# Fitting a minibinder to an ArsR family regulator

How can a small protein grip a surface that is partly greasy and partly acidic? This site, on a DNA-binding ArsR family transcriptional regulator from Streptomonospora, places leucine and valine beside aspartates and glutamates. A binder has to cover the former without burying the latter unpaired.

Target sequence: MLTSEQRLAAIQRLGRALADPTRCRLLLALLEGPDYPAHLAEQLGLTRQNVSNHLACLRECGLVATTARGRQVSYQLVDAALVHALEDLLRVVWGVAQEHLPPGETTPVAAG

Starting minibinder, 77 residues: GIVEAFRALSEADQKELADRAERRLGPKSAIVIAARGYYIVRKLGQDPEPSARKLRRALAENPDEEREFEALLREVQ

Modelled complex:
Amino acid sequence: MLTSEQRLAAIQRLGRALADPTRCRLLLALLEGPDYPAHLAEQLGLTRQNVSNHLACLRECGLVATTARGRQVSYQLVDAALVHALEDLLRVVWGVAQEHLPPGETTPVAAG
Amino acid sequence: GIVEAFRALSEADQKELADRAERRLGPKSAIVIAARGYYIVRKLGQDPEPSARKLRRALAENPDEEREFEALLREVQ
């Protein structure tokens, strides 16, 4: 059971992870299922170094886990509970986004 | 194959299969995570084909769990 302080720290860490567009794109790609950094980089049009750096951050935040596959490392969402949590968040945010999309919001497809 | 049979299930049956698979294989199973990802992505209105490829890979990489998943699939069909 987490203390009130531990719960606050956990939710803030989650918020910081989700504030970055690249980490969000990686989480959404991993929502589709486990994958490798090279495939994620190709799928998202990002460098392998950029993907690896963000995956390390997500792993440190406790949102993704790794499995060794020979010389490669597969990444996945840490738990099926997170798959459900992302679905619930997206369903809530999707409804709000359809009604109240912020005027300055742009797609995060810019280089870099 | 297994992925094609899974694809053909209704969303409700895909969820039921994923629920049973989670009880059998655990919430950290790559197969469970990919199976849930498939129907959730589809439910969100997005193309589930990347999830299908990832489920196929998870099955191929985990043959003991693949057999369990296939048995559960037959029960839901």
């Amino acid at each position: 059971m987490l203390t009130s302080e531990q719960r606050l720290a956990a939710i803030q860490r989650l918020g910081r992870a989700l504030a970055d567009p690249t980490r969000c794109r990686l989480l959404l790609a991993l929502l589709e299922g486990p994958d490798y950094p090279a495939h994620l980089a190709e799928q998202l049009g990002l460098t392998r170094q950029n993907v690896s750096n963000h995956l390390a951050c997500l792993r440190e935040c406790g949102l993704v886990a790794t499995t060794a596959r020979g010389r490669q490392v597969s990444y996945q969402l840490v738990d099926a509970a997170l798959v459900h949590a992302l679905e619930d968040l997206l369903r809530v945010v999707w409804g709000v986004a359809q009604e109240h999309l912020p005027p300055g919001e742009t797609t995060p497809v810019a280089a870099g | 194959g297994i992925v094609e049979a899974f694809r053909a299930l209704s969303e409700a049956d895909q969820k039921e299969l994923a629920d049973r698979a989670e009880r059998r294989l655990g919430p950290k199973s790559a197969i469970v995570i990919a199976a849930r990802g498939y129907y959730i992505v589809r439910k969100l209105g997005q193309d589930p084909e990347p999830s299908a490829r990832k489920l196929r890979r998870a099955l191929a990489e985990n043959p003991d769990e693949e057999r369990e998943f296939e048995a559960l699939l037959r029960e839901v069909q």

The binder faces the site mainly with its third and fourth helices and a nearby loop. Each mutant alters the running best, initially this starting design. All structures and shifts in binding come from computation, not experiment.

## I to F at position 33

What happens with an aromatic ring in this third-helix position?

Result: Computed binding goes down sharply. The binder's I33 rests against target Q76, whereas the mutant cannot be placed reliably. The ring may be too bulky.

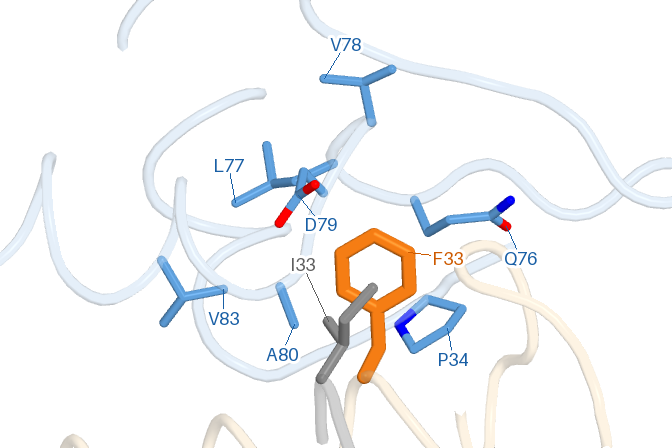
I to F at position 33 near target P34, Q76 and V83, with the old side chain gray, the new orange and the target's residues blue. Each close-up shows one of several predicted models, with close polar atoms joined by dashes; the text goes by what most predictions agree on, which may be fewer bonds.

## G to Y at position 37

How does a large side chain fare in place of glycine?

Result: The mutant ranks far worse. Binder G37 only grazes target L31 and V83, and tyrosine leaves the docking uncertain. Glycine probably lets the helix approach closely.

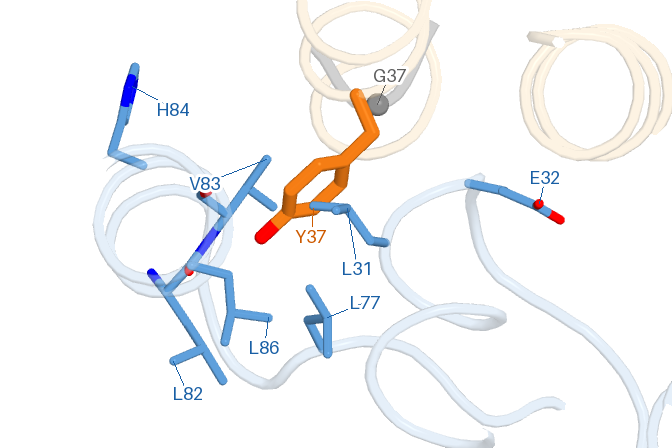
G to Y at position 37, overlaid on the earlier pose, near target L31 and V83.

## K to E at position 28

What does reversing this loop charge do?

Result: It is predicted to diminish binding greatly. Binder K28 forms a salt bridge with target D79 and a backbone hydrogen bond to Q76. The mutant has no dependable placement, perhaps because this acidic neighbourhood favors a positive side chain.

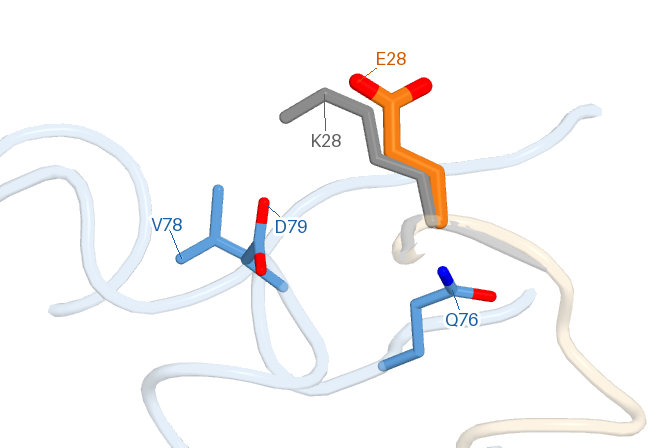
K to E at position 28, overlaid on the earlier pose, near target Q76 and D79.

## K to H at position 54

How does histidine compare with lysine in the fourth helix?

Result: It is predicted to destabilize the complex severely, leaving its geometry unresolved. Binder K54 pairs with target E32 and D35, lies against G33 and hydrogen-bonds to the backbone of A29. Shorter and mostly neutral, histidine probably cannot reproduce this network.

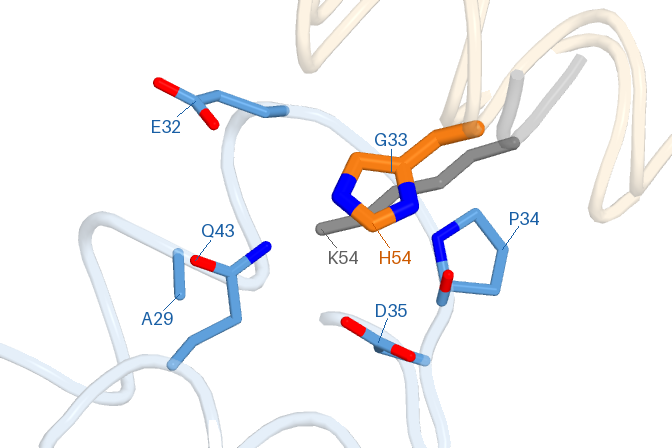
K to H at position 54, near target A29, E32 and D35.

## E to A at position 22

What follows from trimming a second-helix glutamate?

Result: Computed binding drops steeply, and no trustworthy arrangement emerges. Binder E22 merely brushes target A80 and H84, so its contacts do not explain the loss.

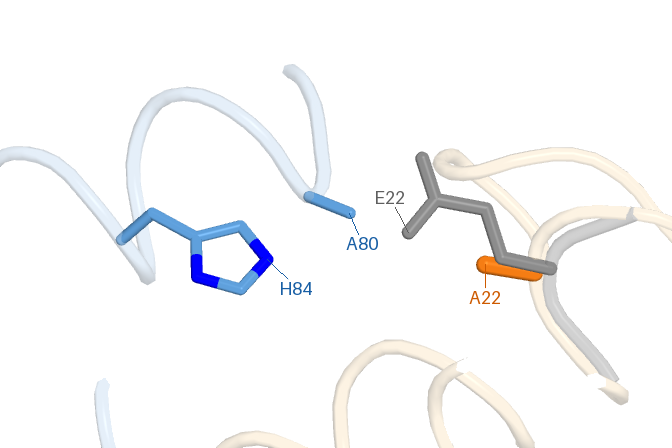
E to A at position 22, overlaid on the earlier pose, near target A80 and H84.

## E to Y at position 61

What if this fourth-helix acid becomes aromatic?

Result: The design ranks much worse, with its position on the target in doubt. Binder E61 hydrogen-bonds to target Y36 and forms a salt bridge with R69. Tyrosine presumably lacks the charge this basic spot favors.

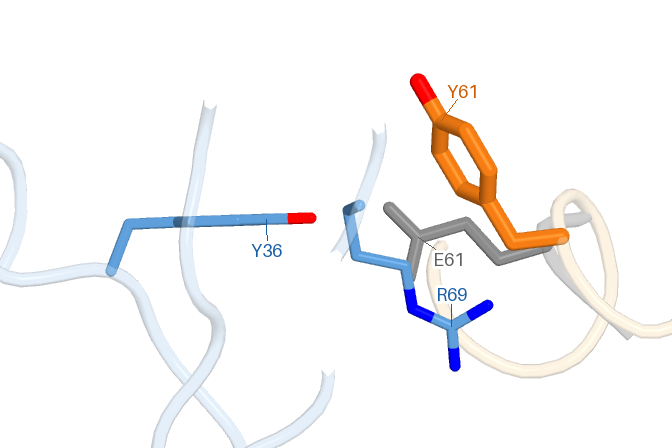
E to Y at position 61, overlaid on the earlier pose, near target Y36 and R69.

## P to E at position 27

What is the effect of glutamate at this loop position?

Result: The change is predicted to diminish binding. The backbone hydrogen bond to target A80 survives, but proline's packing on target D79 gives way to a likely repulsion between acids. Binder R36 gains contact with target V83, while binder V41 and S51 lose their contacts with target E32.

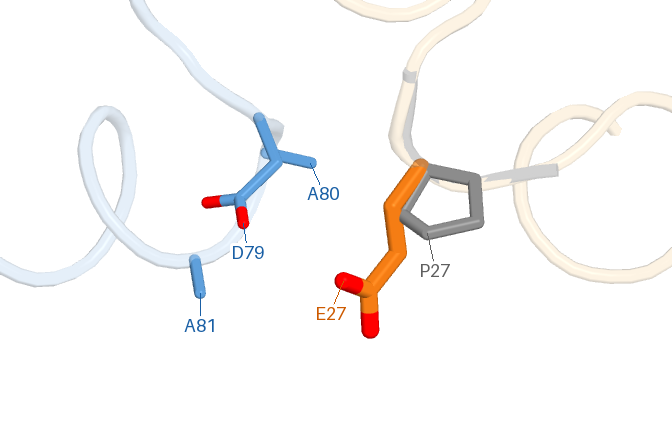
P to E at position 27, near target D79 and A80.

## I to W at position 40

How does a larger hydrophobic group fare mid-interface?

Result: Computed binding goes down. Binder I40 nestles against target L31, V83 and E87, while the tryptophan mutant has no convincing fit. The space may suit only a compact side chain.

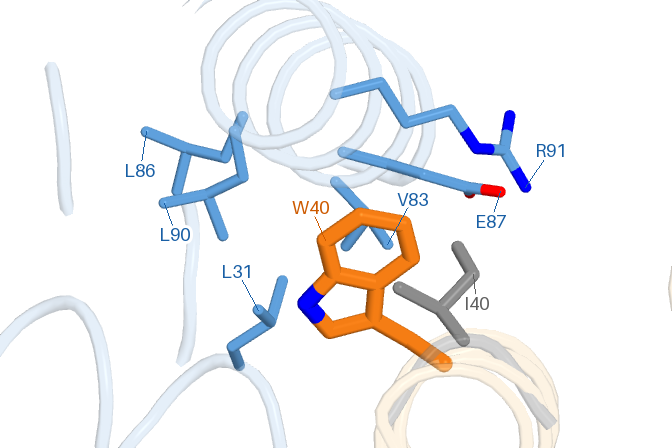
I to W at position 40, near target L31, V83 and E87.

## R to N at position 57

What comes of a shorter, neutral side chain here?

Result: A large fall in binding is predicted, and the docking becomes unclear. Binder R57 lies against target Y36, a ring that asparagine is probably too short to cover.

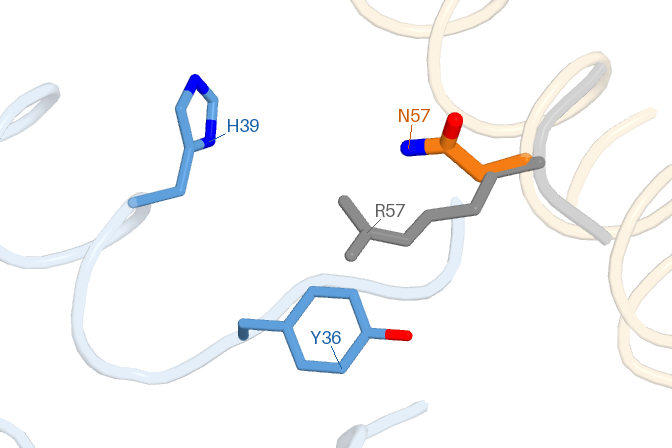
R to N at position 57, near target Y36 and H39.

## A to D at position 34

What does adding an acid to the third helix do?

Result: The mutant ranks far worse and finds no clear orientation. Binder A34 lightly touches target E32, G33 and P34. Aspartate may crowd that stretch and repel E32.

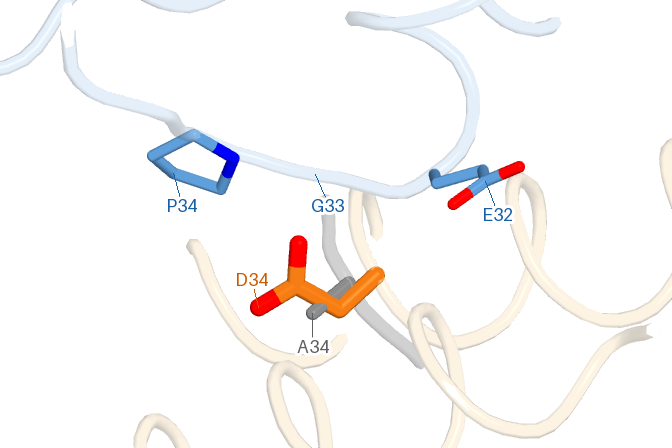
A to D at position 34, near target E32, G33 and P34.

## I to Y at position 33

How does a ring bearing a hydroxyl behave here?

Result: It is predicted to destabilize the complex greatly. Where binder I33 meets target Q76, tyrosine gives no reliable model. Phenylalanine does the same, suggesting that ring size or shape is the obstacle.

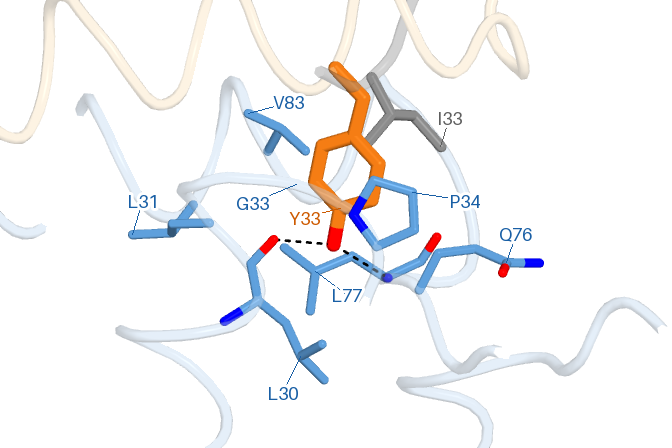
I to Y at position 33, near target P34, Q76 and V83.

## K to L at position 54

What happens when this lysine becomes hydrophobic?

Result: Computed binding plunges, and the binder's placement is uncertain. Leucine can supply neither lysine's salt bridges to target E32 and D35 nor its hydrogen bond to A29. As with histidine, reach and charge seem to be missing.

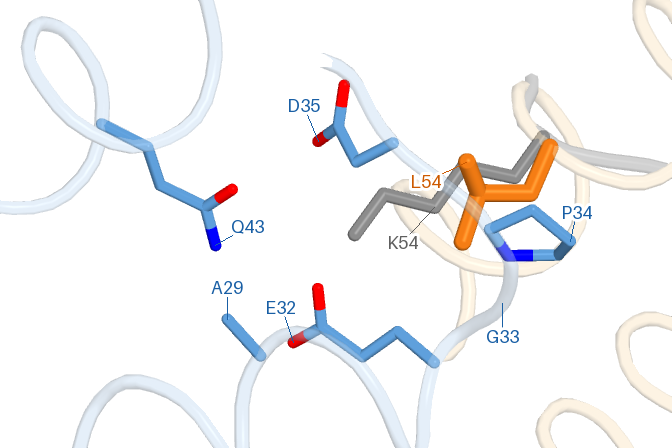
K to L at position 54, overlaid on the earlier pose, near target E32 and D35.

## K to P at position 43

What does proline do late in the third helix?

Result: The mutant ranks about the same and is not kept. Binder K43 pairs with target E87 but also presses against the like-charged R91; proline makes no lasting contact. Binder I33, R36 and Y39 gain contacts with target A80, V83 and H84 respectively. Binder L44 leaves target L90, and binder P50 and S51 leave target E32. These shifts may cancel out.

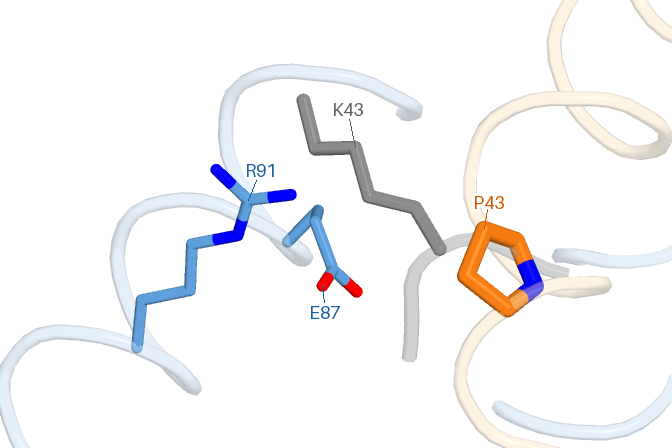
K to P at position 43, near target E87 and R91.

## L to Q at position 44

How does a polar amide compare with this leucine?

Result: The change is predicted to boost binding, and the mutant becomes the running best. Binder L44 sits against target L90, whereas glutamine only skims E87 and L90. Meanwhile, binder I33 gains packing on target P34, A80 and V83. The benefit may therefore come from the helix seating differently.

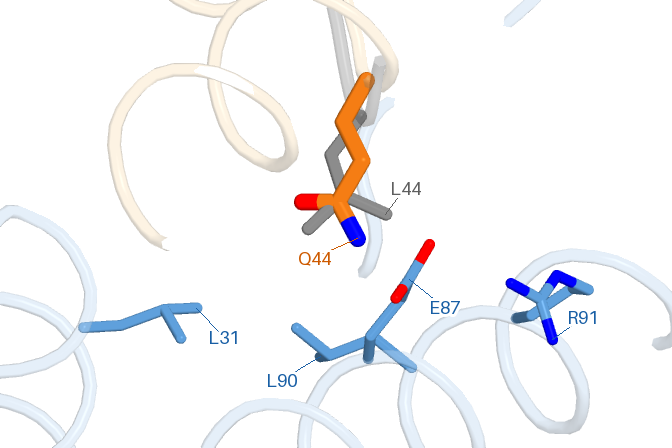
L to Q at position 44, near target E87 and L90.

## K to F at position 28

With binder Q44 carried forward, what does an aromatic loop residue do?

Result: Computed binding falls heavily, with no credible docking. In the running best, binder K28 keeps its backbone hydrogen bond to target Q76 but lacks the D79 salt bridge, so losing that bridge cannot be the explanation. Both substitutions here suggest a broader preference for a flexible, positive side chain.

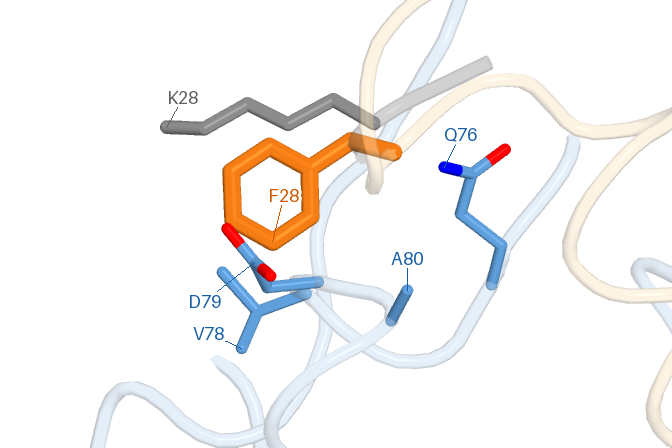
K to F at position 28, overlaid on the earlier pose, near target Q76 and D79.

## K to H at position 54, alongside Q44

How does histidine fare in this background?

Result: It ranks far worse, again without a settled geometry. Binder K54 still engages target A29, E32, G33 and D35, and the apparent need for a long cation persists.

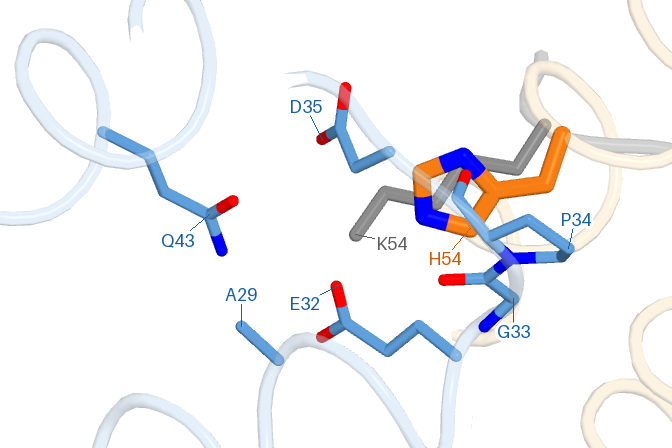
K to H at position 54, overlaid on the earlier pose, near target A29, E32 and D35.

## R to W at position 36

What follows from exchanging this arginine for tryptophan?

Result: The change is predicted to diminish binding drastically. Binder R36 lies along target V83 and H84, while the mutant's placement is doubtful. A rigid indole may not follow the surface as arginine can.

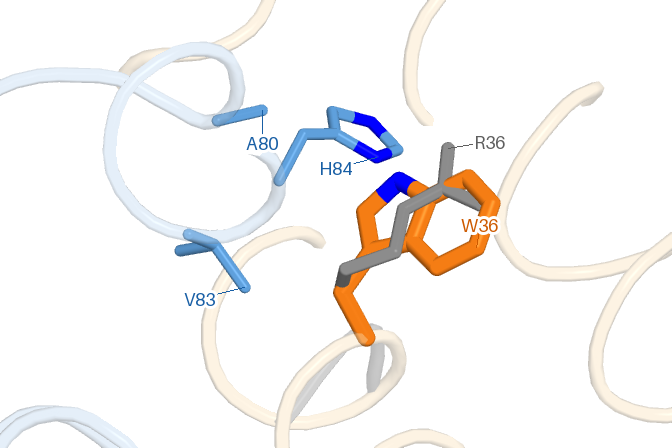
R to W at position 36, overlaid on the earlier pose, near target V83 and H84.

## P to R at position 50

What does arginine do early in the fourth helix?

Result: Computed binding goes up sharply, making this the running best. Binder P50 simply touches target E32. Arginine keeps that contact, adds a salt bridge to it and reaches target Q43. Reach and complementary charge plausibly account for the gain.

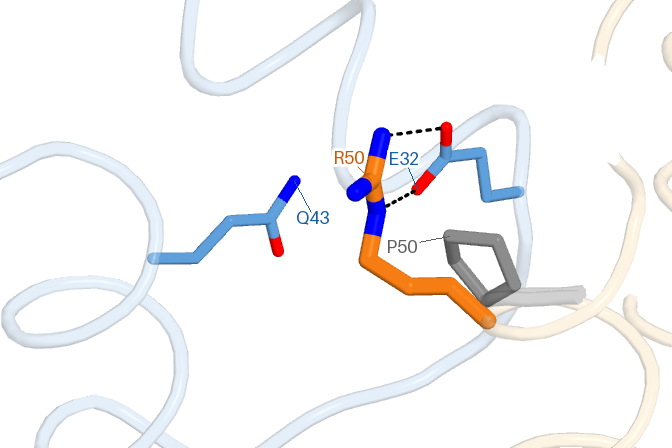
P to R at position 50, near target E32 and Q43.

## What the predictions favor

The best design overall carries L to Q at position 44 and P to R at position 50. It ranks far better than the start, and its interface is modelled with confidence.

Final sequence: GIVEAFRALSEADQKELADRAERRLGPKSAIVIAARGYYIVRKQGQDPERSARKLRRALAENPDEEREFEALLREVQ

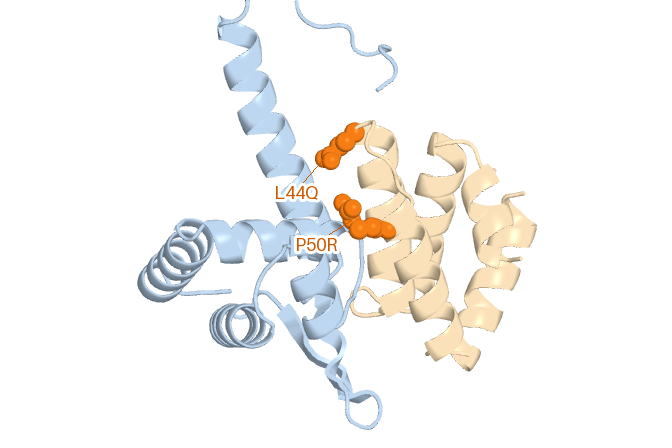
The whole final complex, with the target pale blue, the binder pale orange and side chains that differ from the start as orange spheres.

The predictions favor long, positive side chains around target E32 and D35, supplied by binder R50, K54 and R57, the last also contacting target Y36 and H39. Target R69 suits an acid at binder position 61. Binder P27 and K28 hold the loop against target Q76, D79 and A80.

Along the third helix, they favor isoleucine at binder positions 33 and 40 against target V83 and its neighbours, small residues at 34 and 37, and arginine at 36 beside target H84. Glutamine outranks leucine at binder position 44, while the salt bridge from binder K43 appears dispensable.

The changes to avoid, by these predictions, are aromatic rings at binder positions 28, 33, 36, 37, 40 and 61, acids at 27, 28 and 34, and shorter, neutral residues at 54 and 57. Even light contacts deserve caution, as alanine at binder position 22 shows.